Tuning a minibinder against a Vibrio DUF1488 protein

The target, a DUF1488 family protein from Vibrio (possibly one domain of it): MEVDAWDFSESEFWYKQNLDALMFDAEYDGDRYTFAIPVGVINDHFGTDDSKEDAFDNYQENIGDFQDMAARFASDVESDDETPHYFIGSDDFSDYF

The starting design, an 89-residue minibinder: LPPGAQGELRRLERDFVRELARVLREAEPEFARRLAEAREAGRRAGPSGEAAEAEAEAIQDIEDDRDSLVFMEERPFVVRVRALYARNQ

Co-folded model of the target and the binder:
Amino acid sequence: MEVDAWDFSESEFWYKQNLDALMFDAEYDGDRYTFAIPVGVINDHFGTDDSKEDAFDNYQENIGDFQDMAARFASDVESDDETPHYFIGSDDFSDYF
Amino acid sequence: LPPGAQGELRRLERDFVRELARVLREAEPEFARRLAEAREAGRRAGPSGEAAEAEAEAIQDIEDDRDSLVFMEERPFVVRVRALYARNQ
């Protein structure tokens, strides 16, 4: 996938309880894809408490950096067939953020 | 909070409760459909531990999604309350 071809202009984000993850989406070549990042991964990076509230604050304050990471990650990793199409774990977050 | 800001806080709380109730009410038909499907699948599989386990997992998924809706509705309320306190320091 081409990094610059990702479209985040209509991106939404939400919480998925059974993954304990922040989810967001983007469009590539007419298809919508979902990304999942465990809230603990986000909070560990930013040094904040382990709460979904802090993870969402961290995301909303840094949306551009998260979107850049997602596009670079998706250029290297094949999507799953089912939501979440991309799962960004601790090592991946460290590698791409 | 000063008395005028206390009135605003009560309004924000009232609006949040009303909006949360609306969102949950609008989602209920889909949750009911998913629950019925999970119970029907359990019946087709017959009375076994595996079927009961699958049904319990499906019910937990529905509850998790409901909790996620609550969390996502809480966010704009929390932001507005934070802003109210910040401008009344």

The site on the target combined a strand, running through F13, W14, Y15 and K16, with the helical residues Q17, N18, K52, E53, F56, D57 and Q60. It thus offered a group of aromatic rings alongside polar and charged side chains, and the binder faced it with its second helix. All structures and changes in binding described here were computed predictions, not laboratory measurements. Every substitution was made in the binder, and each variant was built on and compared with the running best, initially the starting design.

1. S68W+F71I changed two residues on helix 2. S68 had hydrogen-bonded to the backbone of target Y15 and Q17 and rested against Y15, while F71 had lain against target Y15, K52, E53 and F56. The variant scored below the starting design and could not be placed reliably on the target. Tryptophan may have crowded the backbone, or isoleucine may have failed to replace the ring; this pair alone could not distinguish the two.

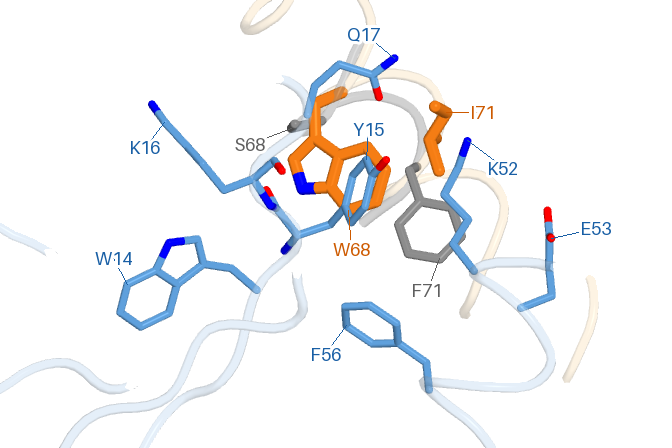
S68W+F71I overlaid on the earlier design's pose, with old side chains in gray, new ones in orange, and target residues, including Y15, Q17 and F56, in blue. These views use one predicted model apiece and draw its polar contacts as dashes; some don't hold up in repeat predictions, and the text doesn't count them.

2. M72L+R75L put leucines on neighboring turns of the helix. M72 had touched target F13, W14 and F56, and R75 had combined contact with target F56, a salt bridge to D57 and a hydrogen bond to Q60. The predicted effect was negative, and no dependable binding arrangement emerged. Leucine lacks both methionine's flexible reach and arginine's polar end, and either loss could have mattered.

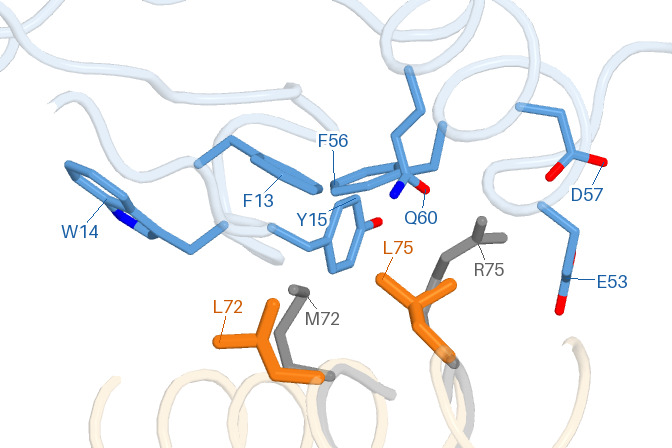
M72L+R75L on the earlier pose, with target residues including F13, W14, F56, D57 and Q60.

3. D64H replaced an aspartate that had leaned on target Q17. The result was a poorer predicted binder, whose position on the target was uncertain. A rigid imidazole ring perhaps fitted badly beside that glutamine, although there were no new contacts to confirm this.

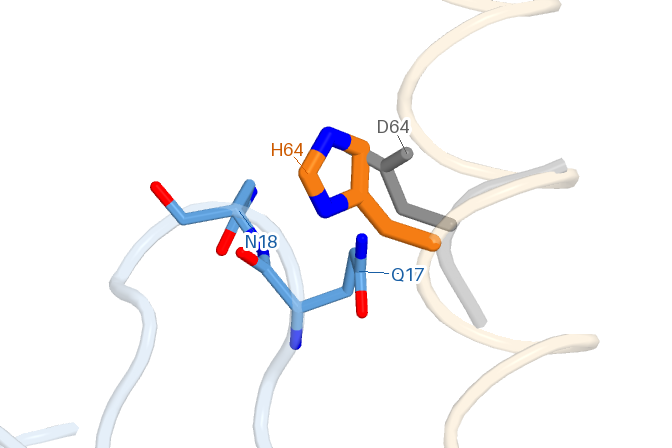
D64H on the earlier pose, beside target Q17 and N18.

4. F71I, now alone, removed the ring that had sat among target Y15, K52, E53 and F56. This variant scored below the running best and had no well-defined placement. A shorter, β-branched side chain probably could not cover the same aromatic surface. This substitution might therefore have accounted for variant 1, leaving the effect of S68W unknown.

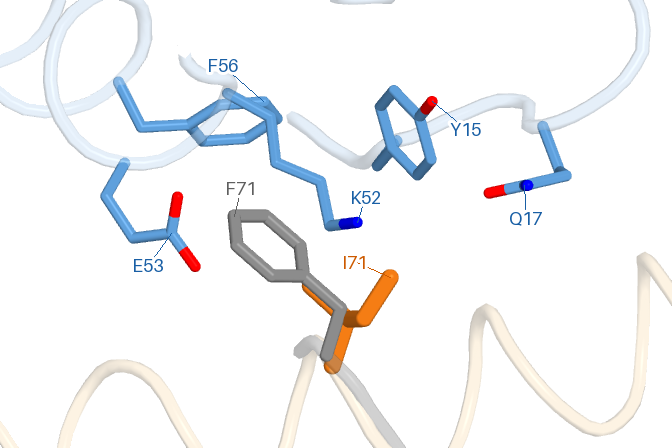
F71I on the earlier pose, among target Y15, Q17, K52, E53 and F56.

5. D61N+F77H altered two peripheral positions on helix 2: D61 had only grazed target N18, and F77 had made no consistent contact with the target. The predicted effect was negative, and the complex was no longer modelled with confidence. The old contacts did not explain this, though F77 might have helped support the binder's own fold.

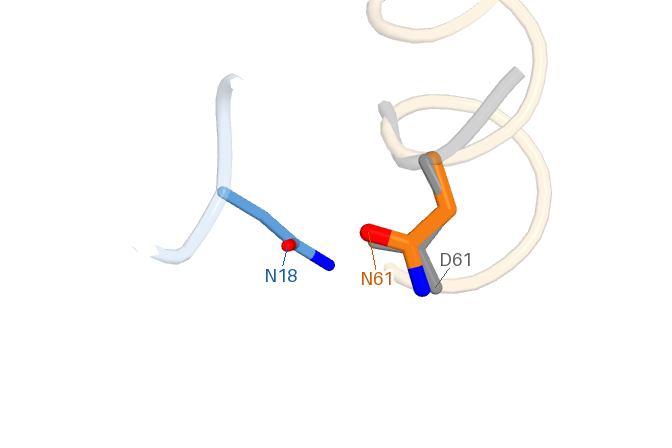
D61N on the earlier pose, near target N18.

6. D64Q+F71E placed an amide where D64 had touched target Q17, and an acid where F71 had met target Y15, K52, E53 and F56. The pair made a poorer predicted binder, with no trustworthy docked structure. Glutamate was the likelier cause, since it brought a negative charge to aromatic rings and near target E53, but its effect was not isolated.

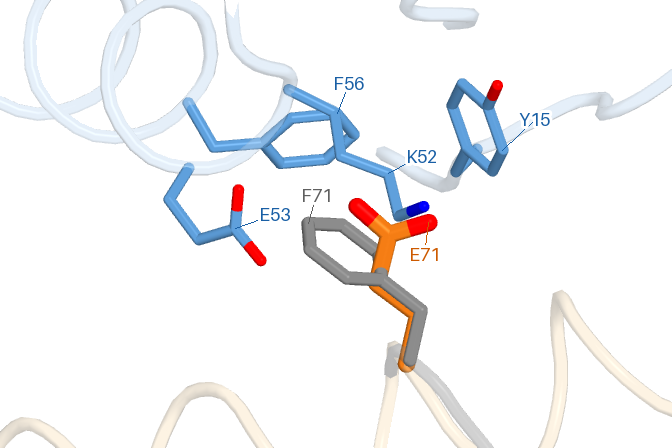
F71E on the earlier pose, with target Y15, K52, E53 and F56.

7. G7A+P47S changed a glycine in helix 1 and a proline in a loop, neither of which had kept contact with the target. The variant scored about level with the running best and was not kept. The new residues also stayed off the interface, so any change in local flexibility apparently mattered little.

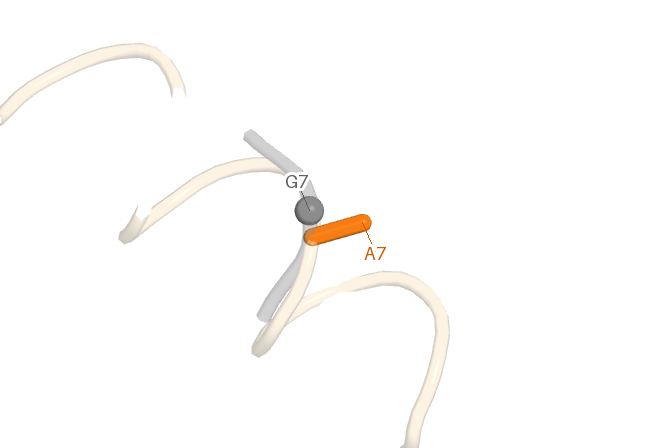
G7A, with no target residue near enough to be drawn.

8. D67H+R82H introduced two histidines into helix 2. D67 had brushed target Q17, and R82 had formed a salt bridge with target D57. The predicted effect was negative, and the binder's placement became unreliable. Histidine is shorter than arginine and mostly neutral, so loss of the salt bridge was a plausible cause, though H67 could have contributed.

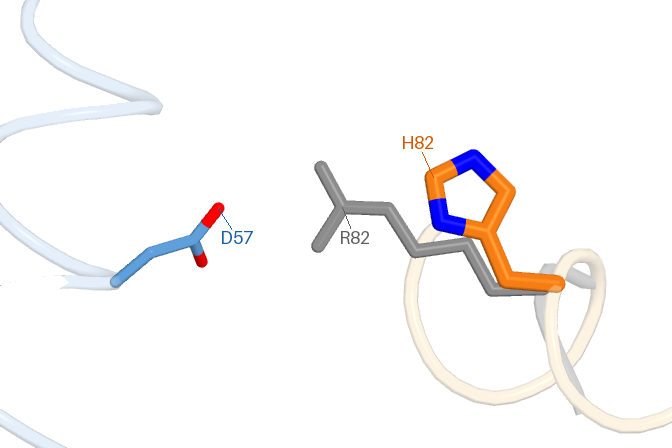
R82H on the earlier pose, with target D57.

9. D64Y+R82E replaced the aspartate next to target Q17 and the arginine paired with target D57. This variant scored below the running best, without a clear binding geometry. Reversing the charge at position 82 probably turned attraction into repulsion, and tyrosine may also have been too bulky at 64.

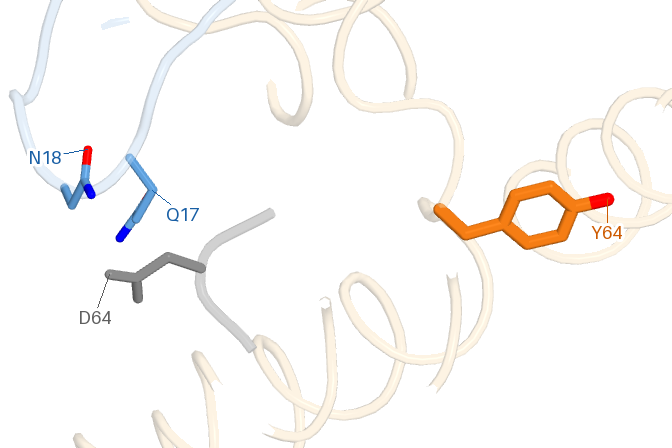
D64Y on the earlier pose, beside target Q17 and N18.

10. D67E+P76R lengthened the acid that had lightly touched target Q17 and replaced a helix 2 proline with no lasting target contact. The variant was a better predicted binder and became the running best. E67 rested against target Q17 and hydrogen-bonded to it, binder D64 gained contact with target N18, and R76 stayed off the interface. The extra methylene may have supplied the needed reach, while removing proline may have steadied the helix by restoring a backbone NH. Neither substitution could be credited alone.

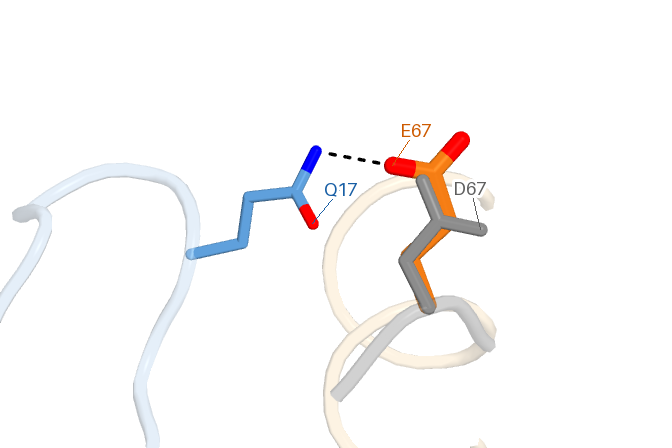
D67E beside target Q17.

11. D64E+R75N lengthened one side chain and shortened another. In the running best, D64 had touched target Q17 and N18, while R75 had made salt bridges to target E53 and D57, lain against F56 and hydrogen-bonded to Q60. The predicted effect was strongly negative, and no reliable complex was obtained. Asparagine probably could not span arginine's partners, although some of the loss may have come from E64.

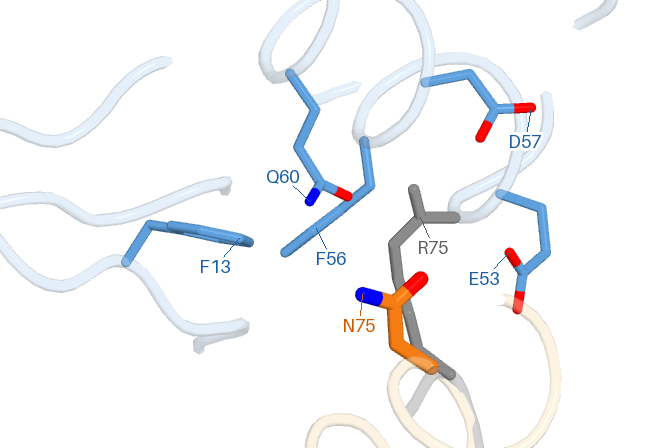
R75N on the earlier pose, with target F13, E53, F56, D57 and Q60.

12. S68D replaced the serine that had touched target Y15 and hydrogen-bonded to the backbone of Y15 and Q17. It scored above the running best and was carried forward. D68 lay against target Y15, K16 and Q17 and hydrogen-bonded to both the backbone and side chain of Q17. Nearby, the backbone of binder D64 gained a hydrogen bond to target Q17, while D64 lost its contact with target N18 and binder E67 lost its packing against Q17. A compact carboxylate, able to accept several hydrogen bonds, seemingly suited this spot well enough to outweigh those losses.

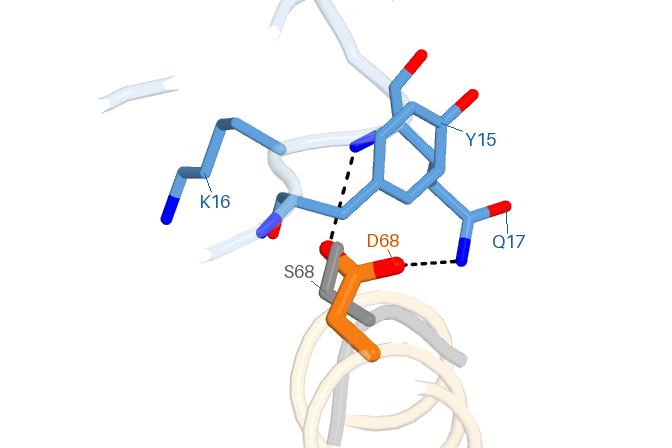
S68D with target Y15, K16 and Q17.

13. D64N exchanged an acid for an amide of similar size. D64 had rested on target Q17 and made a backbone hydrogen bond to it. The predicted effect was positive, making this the new running best. N64 kept both interactions and added a hydrogen bond to target N18. An amide can donate as well as accept hydrogen bonds, which probably helped; removing a charge may also have eased repulsion from the binder's own D65, E67 and D68.

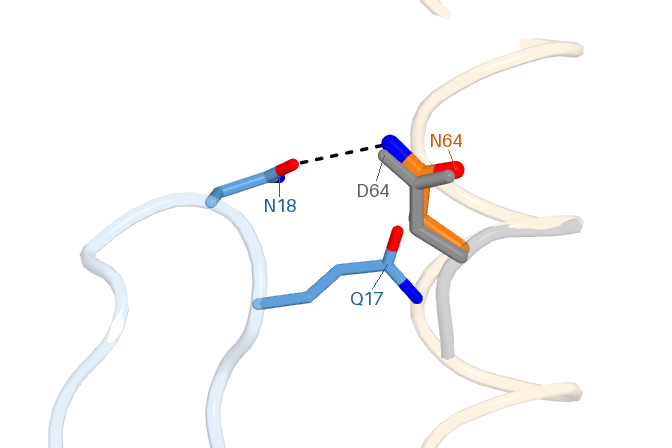
D64N with target Q17 and N18.

14. A5V+D61N changed a helix 1 alanine with no regular target contact and the aspartate that had skimmed target N18. Predicted binding was essentially unchanged, so the running best stood. N61 formed a hydrogen bond to target N18, and V5 remained off the interface. A bond at the rim may have gained little over the bonds to water that it replaced. The result also cast suspicion on F77H in variant 5, although the surrounding sequence had since changed.

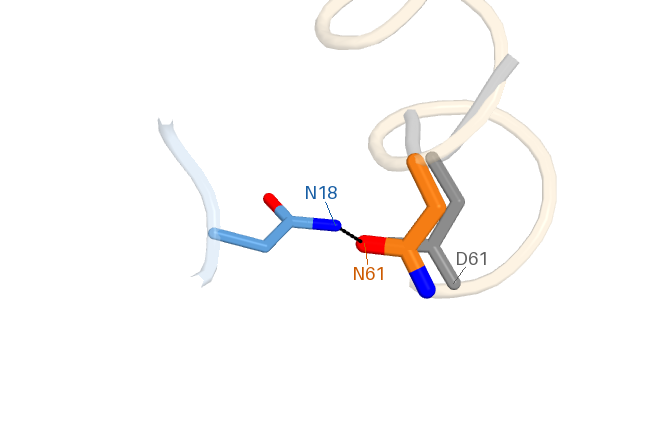
D61N beside target N18.

15. D61Q put a longer amide in place of the same aspartate, with its marginal contact to target N18. The variant was a poorer predicted binder. Q61 also hydrogen-bonded to N18, but farther along the helix binder M72 lost a contact with target Y15. Accommodating the longer side chain may have shifted the helix, trading hydrophobic packing for a peripheral bond.

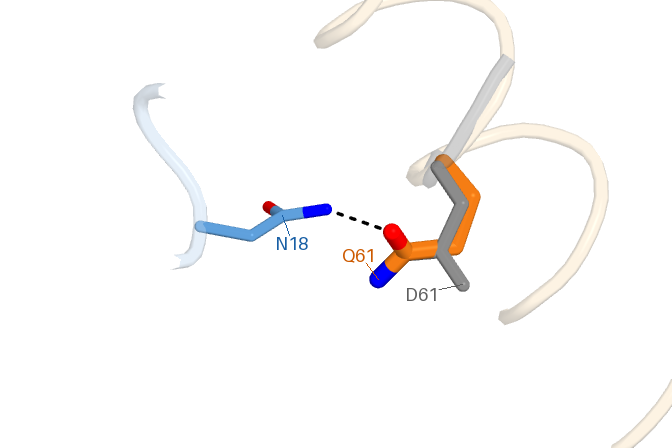
D61Q beside target N18.

16. F71Y added a hydroxyl to the ring that had nestled against target Y15, K52, E53 and F56. It scored far below the running best, and the binder could no longer be positioned with confidence. The hydroxyl probably lacked either room or a hydrogen-bonding partner. Together with F71I, this suggested a site closely matched to phenylalanine's shape and nonpolar character.

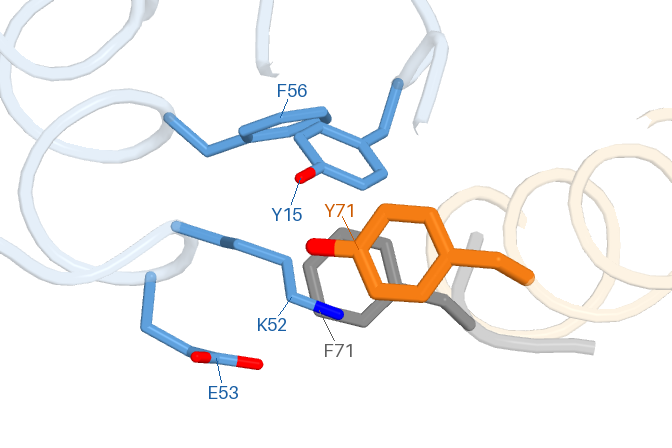
F71Y on the earlier pose, among target Y15, K52, E53 and F56.

17. N64Q+R75W lengthened the amide and exchanged arginine for an indole. N64 had touched target Q17, made a backbone hydrogen bond to it and hydrogen-bonded to N18. R75 had lain against target F56 and D57, with a salt bridge to D57 and a hydrogen bond to Q60. The pair gave a better predicted binder, and both substitutions were kept. Q64 retained the interactions with target Q17 but lost the bond to N18. W75 spread across target F13, E53, F56 and Q60 and hydrogen-bonded to D57. Tryptophan plausibly compensated for the salt bridge by offering a broad aromatic face along with an NH donor, although its contribution was not separated from that of Q64.

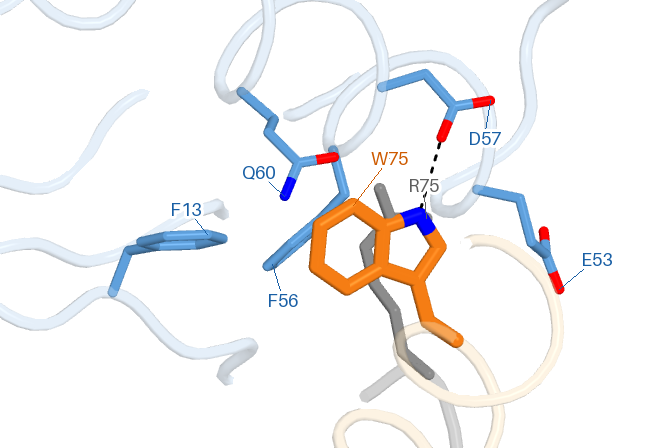
R75W with target F13, E53, F56, D57 and Q60.

Variant 17 was the best design overall. It carried D64Q+D67E+S68D+R75W+P76R relative to the start and was a far better predicted binder, with a confidently modelled interface.

Its sequence: LPPGAQGELRRLERDFVRELARVLREAEPEFARRLAEAREAGRRAGPSGEAAEAEAEAIQDIEQDREDLVFMEEWRFVVRVRALYARNQ

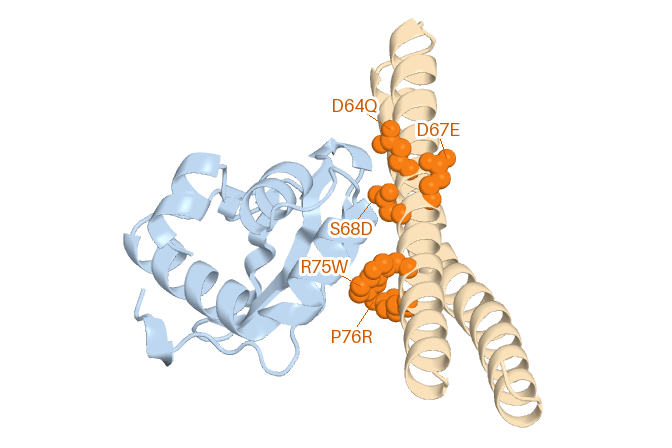
The whole final complex, with the target in pale blue, the binder in pale orange and the side chains that differ from the start as orange spheres.

Against this target, the predictions favored a helix with a hydrophobic center at binder positions 71, 72 and 75. Phenylalanine at 71, against target Y15 and F56, was the clearest preference. Methionine at 72 covered target F13, W14 and F56, though it was never changed alone. Position 75 appeared to suit a large side chain that could both pack on target F56 and donate a hydrogen bond to D57, as arginine and tryptophan can.

Around target Q17, the predictions favored polar binder residues: a neutral amide at 64, aspartate at 68 and, less certainly, glutamate at 67, which arrived together with the replacement of proline at 76. Salt bridges from binder D65 to target K16 and from binder R82 to target D57 persisted in the best design.

The clearest things to avoid were isoleucine or tyrosine at 71, histidine at 64 and glutamine at 61, each of which lowered predicted binding on its own. An acid at 71, smaller side chains at 75 and replacements for R82 also fared badly, but were tested only in pairs. An added hydrogen bond from position 61, at the edge of the site, was not enough to improve the prediction.